Reading a Two-Helix Binder Against a Microcompartment Shell Protein

The surface covered here belongs to a Microcompartments protein from Synergistales, a member of the family that builds the shells of bacterial microcompartments. It combines three kinds of ground: an edge running from L24 to Y33, a loop region from T86 to I94 rich in exposed backbone, and a tail from K175 to G182. Charged residues E125, R127 and R130 lie among them. The binder is a 72-residue minibinder whose two helices share the work. Helix 1 meets the L24 to Y33 edge and the charged residues, while helix 2 covers the loop and most of the tail.

Structures and binding effects alike come from computer modelling, not from measurement. Each variant is compared with the reference, the best design so far, and replaces it only if it is predicted to bind better.

Target sequence: MEKALATIESISVARGYQIADSMLKSASISLYYASTTCPGKFLIIVGGQVSAVKTALNRALDVGKEMVVDYMFLPNIHPQVISALTCSTEVKDIKDLGVVEAMSAPSVLEAADAAVKASRVNLIEVRVGRGMGSKSFFSVTGDISDVKNAVKAAEGVISSRGLLVEAVVISRPHKDLVGVLG
Starting binder, the first reference: NVFEATAQRTLEYLQEFLEAASLTIFNYRRSGGKMTRKELLELLGKQYRYFLRRVRRAWGAAFRIARRQAAQ

In silico complex, binder last:
């Protein structure tokens, strides 16, 4: 149902509240995240129809001005990214594992979208904010060649900006590791 | 110890569930009818099952690890 996703990261918490308020007032959007991530930063993630999300993002940039340190707009968001953001993924089996970590939530979300579009993988988790500071990560599972392709696509999205922290592929992860994923 | 770590992860999963569910309800109320009651209940159900699955997996692994350590 959701067609687009946008993120805004503000270096000011106070301005972050103003941004979120203005976005919600400007368009019919869904709110997926609006909270502090680390001292002095505020992350907002919204979704909806393309025109609504674009309107909200434009308002966010107008209100946030110099306080906006990162943003992202994806007009054709893959449904799995929404499921991961809402903690509603239905991954039955974990096969081979890919994990991609980056310096910002916007870049991780864009990279996760690219990963699931690049090959036949399933998102297990997208973790942004909450105890991660400005770092974020996602994980995918699938057959080894699909996982490698997905990780490569994600790296391409974020490495050119110096935002990549680490990307790994784990073949046949240990059963105990699988139990603590997630 | 593995049980203490697993209990801590369970609390994190619960917090994630409660926050995700709260935003789902917020978005439903704000949707102006675009999200149906059926869609709301379906998403909340998926969020609850996701939470339960993570808890079950974590404790299953915790007990396997504990049994293996006791056998050494």
């Amino acid at each position: 149902m959701e067609k687009a996703l946008a993120t805004i990261e503000s270096i000011s918490v106070a301005r972050g509240y103003q941004i979120a308020d203005s976005m919600l007032k400007s368009a019919s959007i869904s709110l997926y995240y609006a909270s502090t991530t680390c001292p002095g930063k505020f992350l907002i993630i919204v979704g909806g129809q393309v025109s609504a999300v674009k309107t909200a993002l434009n308002r966010a940039l107008d209100v946030g001005k110099e306080m906006v340190v990162d943003y992202m707009f994806l007009p054709n968001i893959h449904p799995q990214v929404i499921s991961a953001l809402t903690c509603s993924t239905e991954v039955k089996d974990i096969k081979d594992l890919g994990v991609v970590e980056a310096m910002s939530a916007p870049s991780v979300l864009e990279a996760a979208d690219a990963a699931v579009k690049a090959s036949r993988v399933n998102l297990i988790e997208v973790r942004v904010g909450r105890g991660m500071g400005s770092k974020s990560f996602f994980s995918v599972t699938g057959d080894i060649s699909d996982v490698k392709n997905a990780v490569k696509a994600a790296e391409g999205v974020i490495s050119s900006r110096g935002l990549l922290v680490e990307a790994v592929v784990i073949s046949r992860p240990h059963k105990d590791l699988v139990g603590v994923l997630g | 110890n593995v049980f203490e770590a697993t209990a801590q992860r369970t609390l994190e999963y619960l917090q994630e569930f409660l926050e995700a569910a709260s935003l789902t309800i917020f978005n439903y109320r704000r949707s102006g009818g675009k999200m149906t009651r059926k869609e709301l209940l379906e998403l909340l159900g998926k969020q609850y099952r996701y939470f339960l699955r993570r808890v079950r997996r974590a404790w299953g692994a915790a007990f396997r690890i504990a049994r293996r350590q006791a056998a050494q």

What happens when E16Y, Y50N and R57Y are made together? In the reference, binder E16 pairs with target R127 but sits near the like-charged E125. Y50 rests on C87 and T89 and hydrogen-bonds to the backbone of G182, and R57 reaches the backbone of V91 and K92. The variant is predicted to be strongly deleterious, so the reference stays. The model cannot place the new side chains with confidence. One likely factor is that tyrosine at 16 has no negative charge to offer R127.

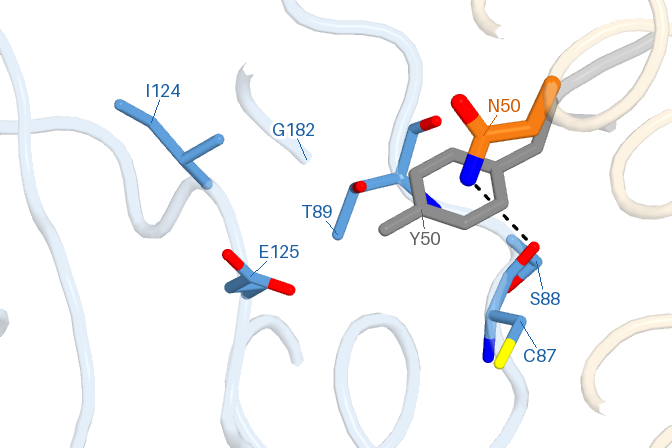
Y50N, with the old side chain in gray, the new one in orange, and target residues C87, S88, T89, I124, E125 and G182 in blue. These views use one predicted model apiece and draw its polar contacts as dashes; the text counts only contacts that most of the models share.

Can the binder take R9W, A20E, Q47N and R64L? R9 lies against target V180, A20 against C87, and Q47 hydrogen-bonds to the backbone of T86. R64 pairs with D176, although K175 is also close. This variant is expected to be a much weaker binder, and the reference is unchanged. Its pose is too uncertain to read new contacts from. A20E probably contributes, since it puts a larger, charged side chain where a small one sat against C87.

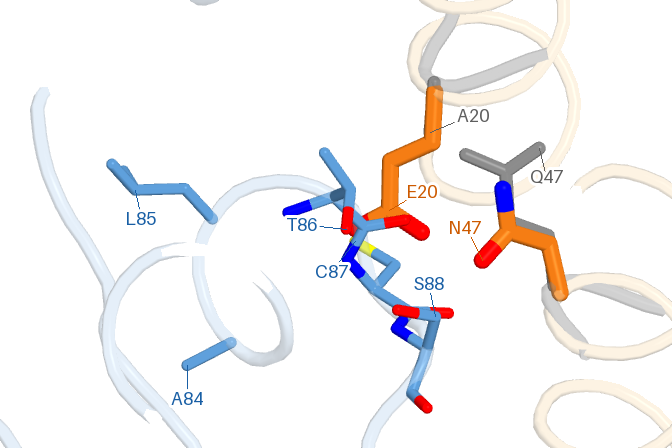
A20E and Q47N, laid onto the earlier design's pose, near target residues A84, L85, T86, C87 and S88.

What if helix 1 is changed by L11R, Q15R and E16D? Neither L11 nor Q15 has a steady contact with the target, while E16 pairs with R127 and crowds E125. The variant is predicted to bind more tightly, and it becomes the new reference. D16 now forms its salt bridge with R130 and is no longer listed close to E125, R15 lies against R130 despite the matching charge, and R11 still touches nothing steadily. Relief from the E16–E125 repulsion may help, but the three mutations are not separated.

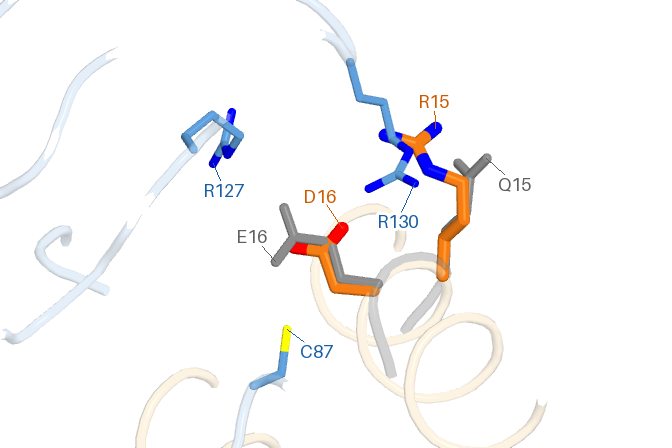
E16D and Q15R, with target residues C87, R127 and R130.

Do R9G, N27L and R57K suit the new reference? N27 touches S30 and L31 and hydrogen-bonds to the backbone of L31; R9 still lies against V180, and R57 still holds the backbone of V91 and K92. The complex is predicted to be greatly destabilized, and the three mutations are dropped. No reliable placement emerges for the new residues. Leucine at 27 cannot make the side-chain hydrogen bond that asparagine makes, which is a plausible part of the loss.

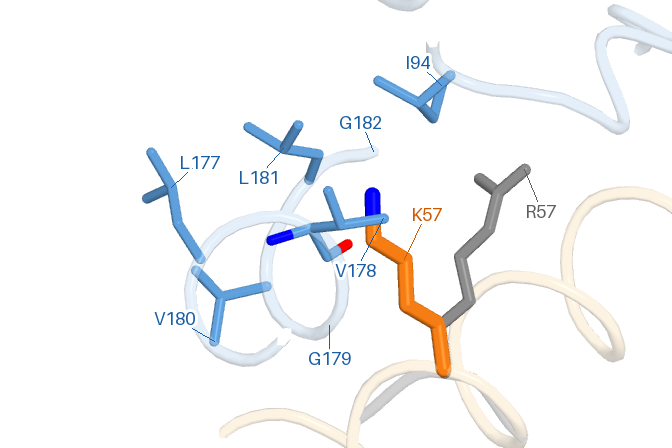
R57K, laid onto the earlier design's pose, near target residues I94, L177, V178, G179, V180, L181 and G182.

How about R9I, N27S, R30Y and R64K? The most connected of these is R30, which hydrogen-bonds to the backbone of target L24, A27 and I29. R9 and N27 have the contacts already described, and R64 holds both D176 and the backbone of K175. The prediction is for far weaker binding, so the reference stands. The modelled pose is again too unsure to describe. Tyrosine has fewer hydrogen-bonding groups than arginine, so it is unlikely to replace all that R30 does.

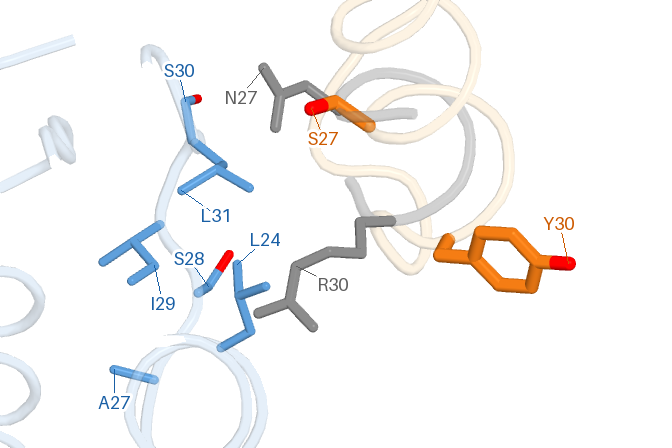
R30Y and N27S, with target residues L24, A27, S28, I29, S30 and L31.

Could N27D, R30Y, Y50F and R53K be tolerated? In the current reference Y50 rests on C87, T89 and G182 and hydrogen-bonds to the backbone of I124. R53 hydrogen-bonds to the backbone of T89 and lies along E90. N27 and R30 serve the L24 to L31 edge. The answer is a strongly deleterious prediction, and none of the four is kept. New contacts cannot be assigned with confidence. Phenylalanine lacks the hydroxyl of tyrosine, so the hydrogen bond made by Y50 is probably lost.

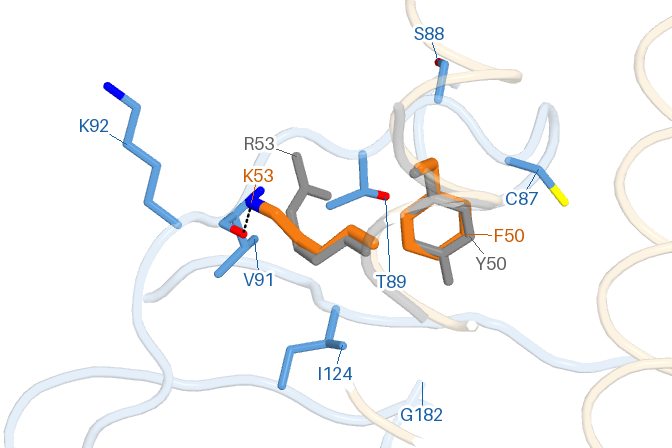
Y50F and R53K, with target residues C87, S88, T89, V91, K92, I124 and G182.

What do L23K, K46E and R64L do? L23 sits against target L31 and Y32, K46 touches S88 and forms a salt bridge with E90, and R64 pairs with D176. This variant is predicted to bind far worse, leaving the reference in place. Here the contacts can be read: K23 makes only faint contact with L31, Y32 and Y33, E46 faces E90 with the same charge, and L64 has no lasting contact. R57 also loses its bond to the V91 backbone. Replacing an attraction with a repulsion at E90 is a likely cause, though not an isolated one.

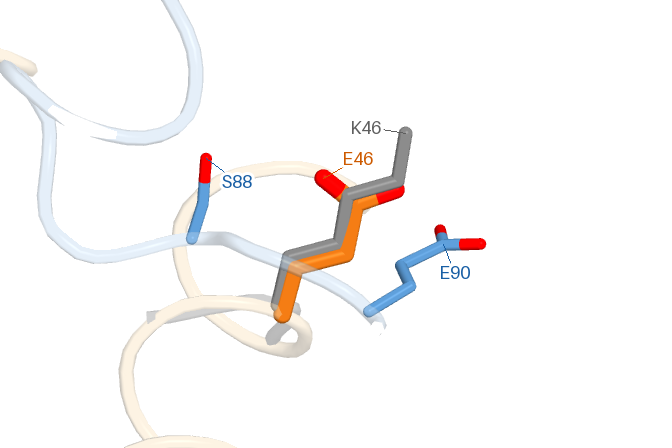
K46E, with target residues S88 and E90.

Do the conservative-looking mutations F3L, D16E and Q47N pass? F3 has no steady contact, D16 pairs with R130, and Q47 touches S88 and hydrogen-bonds to the backbone of T86. Even so, the variant is expected to be a much weaker binder, and the reference is retained. The model offers no dependable view of the new contacts. Asparagine is shorter than glutamine and may serve T86 less well, but the contacts do not settle which mutation matters.

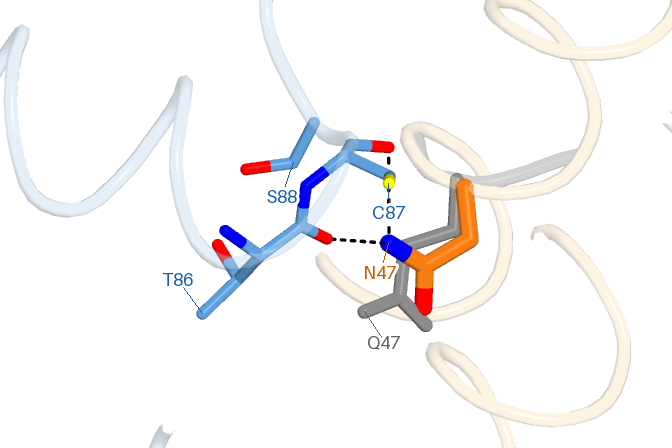
Q47N, with target residues T86, C87 and S88.

What if Q47N comes instead with R49Y and Y50N? R49 only grazes E90, whereas Q47 and Y50 make the loop contacts described above. The trio is predicted to destabilize the complex severely, so the reference holds. N47 actually reaches the backbone of both T86 and C87, and N50 bonds to T89 and to the C87 backbone. Yet Y49 touches nothing steadily, the bond from position 50 to I124 disappears, and R54 loses its salt bridge with E125. The loss of the aromatic ring at 50 may outweigh the new polar contacts.

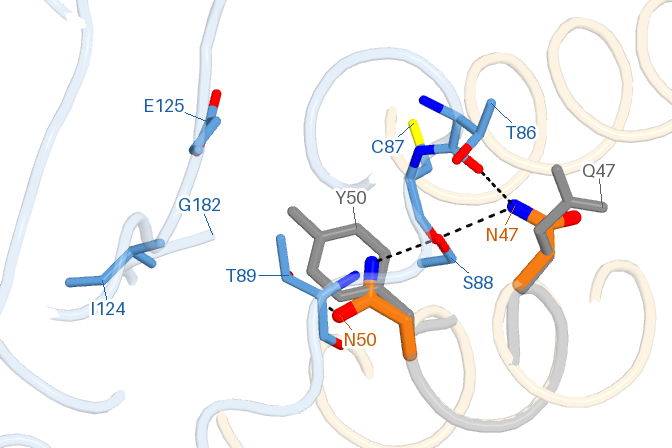
Y50N and Q47N, with target residues T86, C87, S88, T89, I124, E125 and G182.

Is there room for E19Q, L43Q and A58S? E19 forms a salt bridge with R130, L43 lightly brushes T86 and S88, and A58 shares a backbone-to-backbone hydrogen bond with G179. The variant is predicted to be strongly deleterious, and the reference does not change. Q43 gains hydrogen bonds to T86 and S88, and S58 keeps the backbone bond, but Q19 has only slight contact with R130. Glutamine is neutral, so the lost charge pairing is a reasonable suspect.

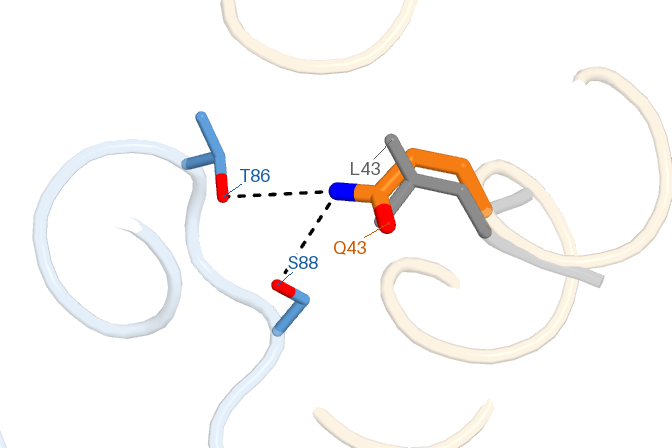
L43Q, with target residues T86 and S88.

Would R49Y, Y50F and R53N work together? R49 contributes little, Y50 holds C87 and the I124 backbone, and R53 holds the T89 backbone and E90. Binding is predicted to be far weaker, and the reference survives. F50 shifts to S88, T89 and E90, N53 has only marginal contact with V91, and K46 loses its salt bridge with E90. R54 does pick up the T89 backbone, and D16 pairs with R127. Asparagine is shorter than arginine and uncharged, which fits the poorer hold at 53.

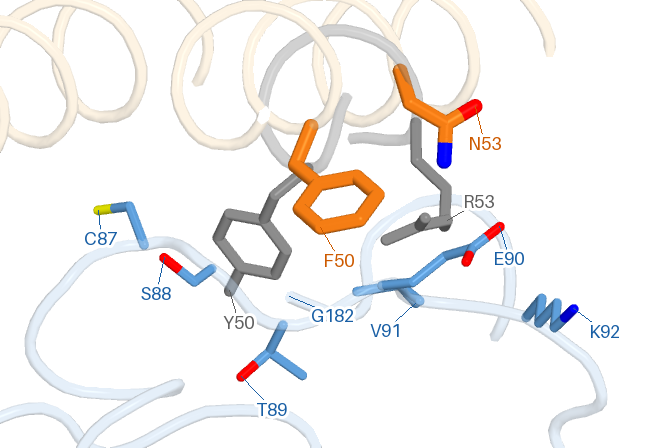
Y50F and R53N, with target residues C87, S88, T89, E90, V91, K92 and G182.

What follows from Y13Q, R57V, I65L and R68W? Y13 barely meets V180, R57 bonds to the backbone of V91 and K92 and lies on G179, I65 rests on D176, and R68 forms a salt bridge with D176. The variant is predicted to bind much worse, so its mutations are not carried forward. V57 keeps G179 but not the hydrogen bonds, while L65 and W68 have no steady partner. R53 loses its T89 and E90 contacts too. Valine cannot hydrogen-bond through its side chain, and that probably costs binding here.

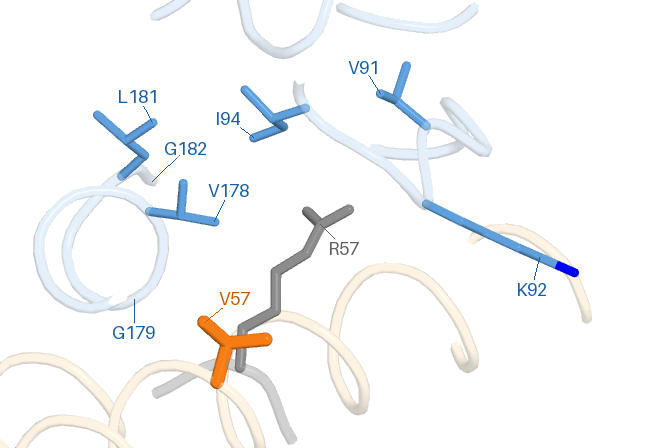
R57V, with target residues V91, K92, I94, V178, G179, L181 and G182.

Can R9V, R49Y, Y50A and A58Y replace what is there? The old residues are R9 on V180, R49 near E90, Y50 on C87, T89 and G182, and A58 bonded through its backbone to G179. The set is expected to weaken binding greatly, and the reference remains. Its contacts cannot be read with confidence. Y50A removes an aromatic side chain from a well-used site, a probable contributor.

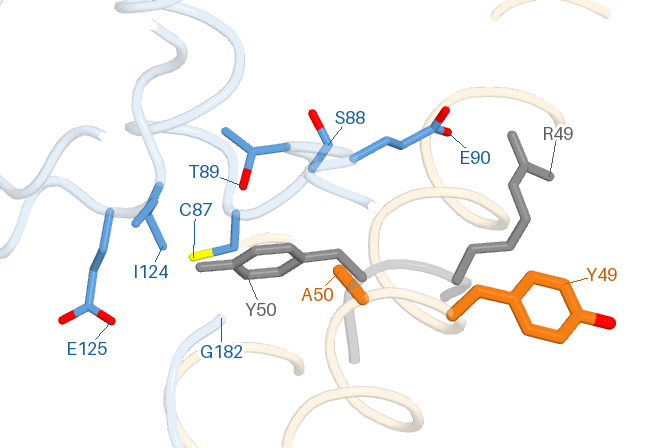
Y50A and R49Y, with target residues C87, S88, T89, E90, I124, E125 and G182.

What about R9L, N27S and R30L? All three old residues are on helix 1: R9 touches V180, N27 holds L31, and R30 bonds to the backbone of L24, A27 and I29. The variant is predicted to destabilize the complex by a wide margin, so the reference is kept. No trustworthy new contacts can be listed. Leucine at 30 has no polar group for the backbone bonds, which likely hurts.

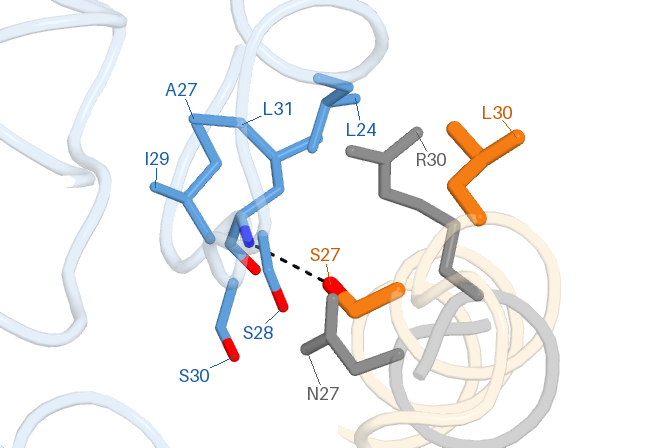
N27S and R30L, with target residues L24, A27, S28, I29, S30 and L31.

Do R9W, R49G, Y50K and A58I fare differently? They replace the V180 contact of R9, the faint E90 contact of R49, the broad contacts of Y50, and the small A58 beside G179. The prediction is again strongly deleterious, with no change of reference. K50 keeps C87 and the I124 backbone and adds a bond to T89, and I58 gains contact with V180. But W9 loses V180, and K46 loses its salt bridge with E90. Lysine has no aromatic ring, so it may not fill the role of Y50 despite its hydrogen bonds.

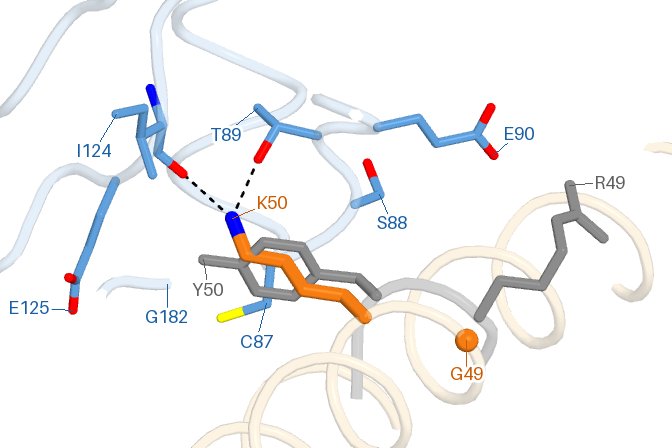
Y50K and R49G, with target residues C87, S88, T89, E90, I124, E125 and G182.

And E12D, Y13R, L40A and G60P? Only Y13 meets the target at all, and just faintly, at V180; the other three have no steady contact. This variant is predicted to bind better and becomes the reference. R13 now lies near the like-charged R127, D12, A40 and P60 still touch nothing steadily, and R64 loses its bond to the K175 backbone. The contacts do not explain the gain, and the four mutations are not separated.

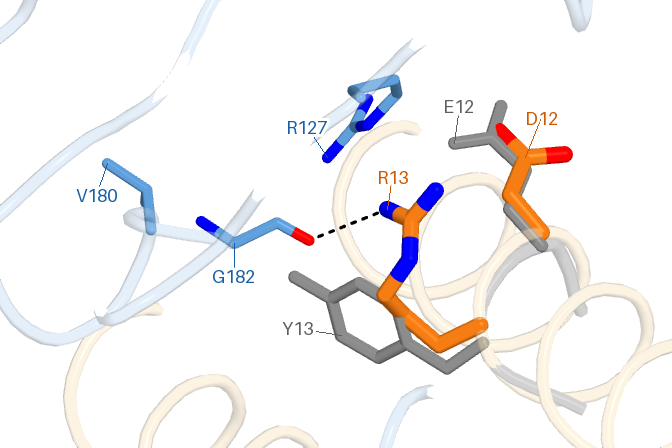
Y13R and E12D, with target residues R127, V180 and G182.

That variant is the overall best. It is predicted to bind far better than the starting design, and it carries L11R, E12D, Y13R, Q15R, E16D, L40A and G60P.

Final binder: NVFEATAQRTRDRLRDFLEAASLTIFNYRRSGGKMTRKEALELLGKQYRYFLRRVRRAWPAAFRIARRQAAQ

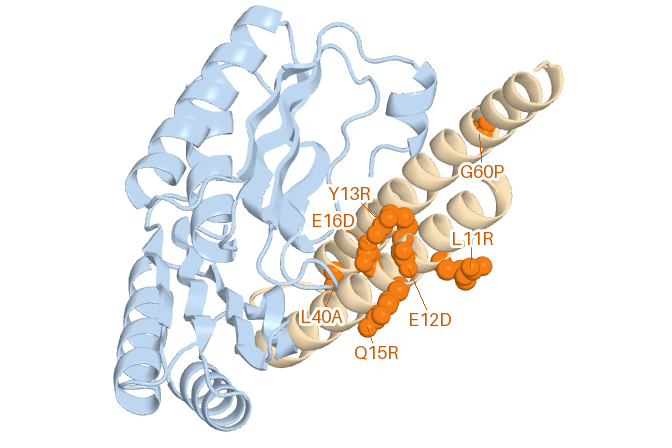
The whole final complex, with the target in pale blue, the binder in pale orange, and side chains that differ from the start as orange spheres.

What does this target want from a binder? Along the L24 to Y33 edge, the predictions favor nonpolar L23 and F26, N27 for L31, and R30 for the exposed backbone. At the loop they favor a positive K46 facing E90, Q47 for T86, aromatic and hydroxyl-bearing Y50 over C87 and T89, and arginines at 53 and 57 for backbone bonds. Near the tail they favor small residues at 58 and 61, and positive R64 and R68 near D176. On helix 1, acids at 16 and 19 suit R130, with small A20 against C87.

The things to avoid are like charge facing E90, lost hydrogen-bonding groups at 27, 30 and 57, and substitutes for Y50: asparagine, phenylalanine, alanine and lysine all appear only in variants predicted to be much worse. So do all five replacements tried for R9. Each of these mutations came with others, so these are preferences, not proven single effects. Both predicted gains came mainly from positions with little or no steady contact, which makes the edges of the interface and the residues behind it a sensible place to explore while the central contacts are kept.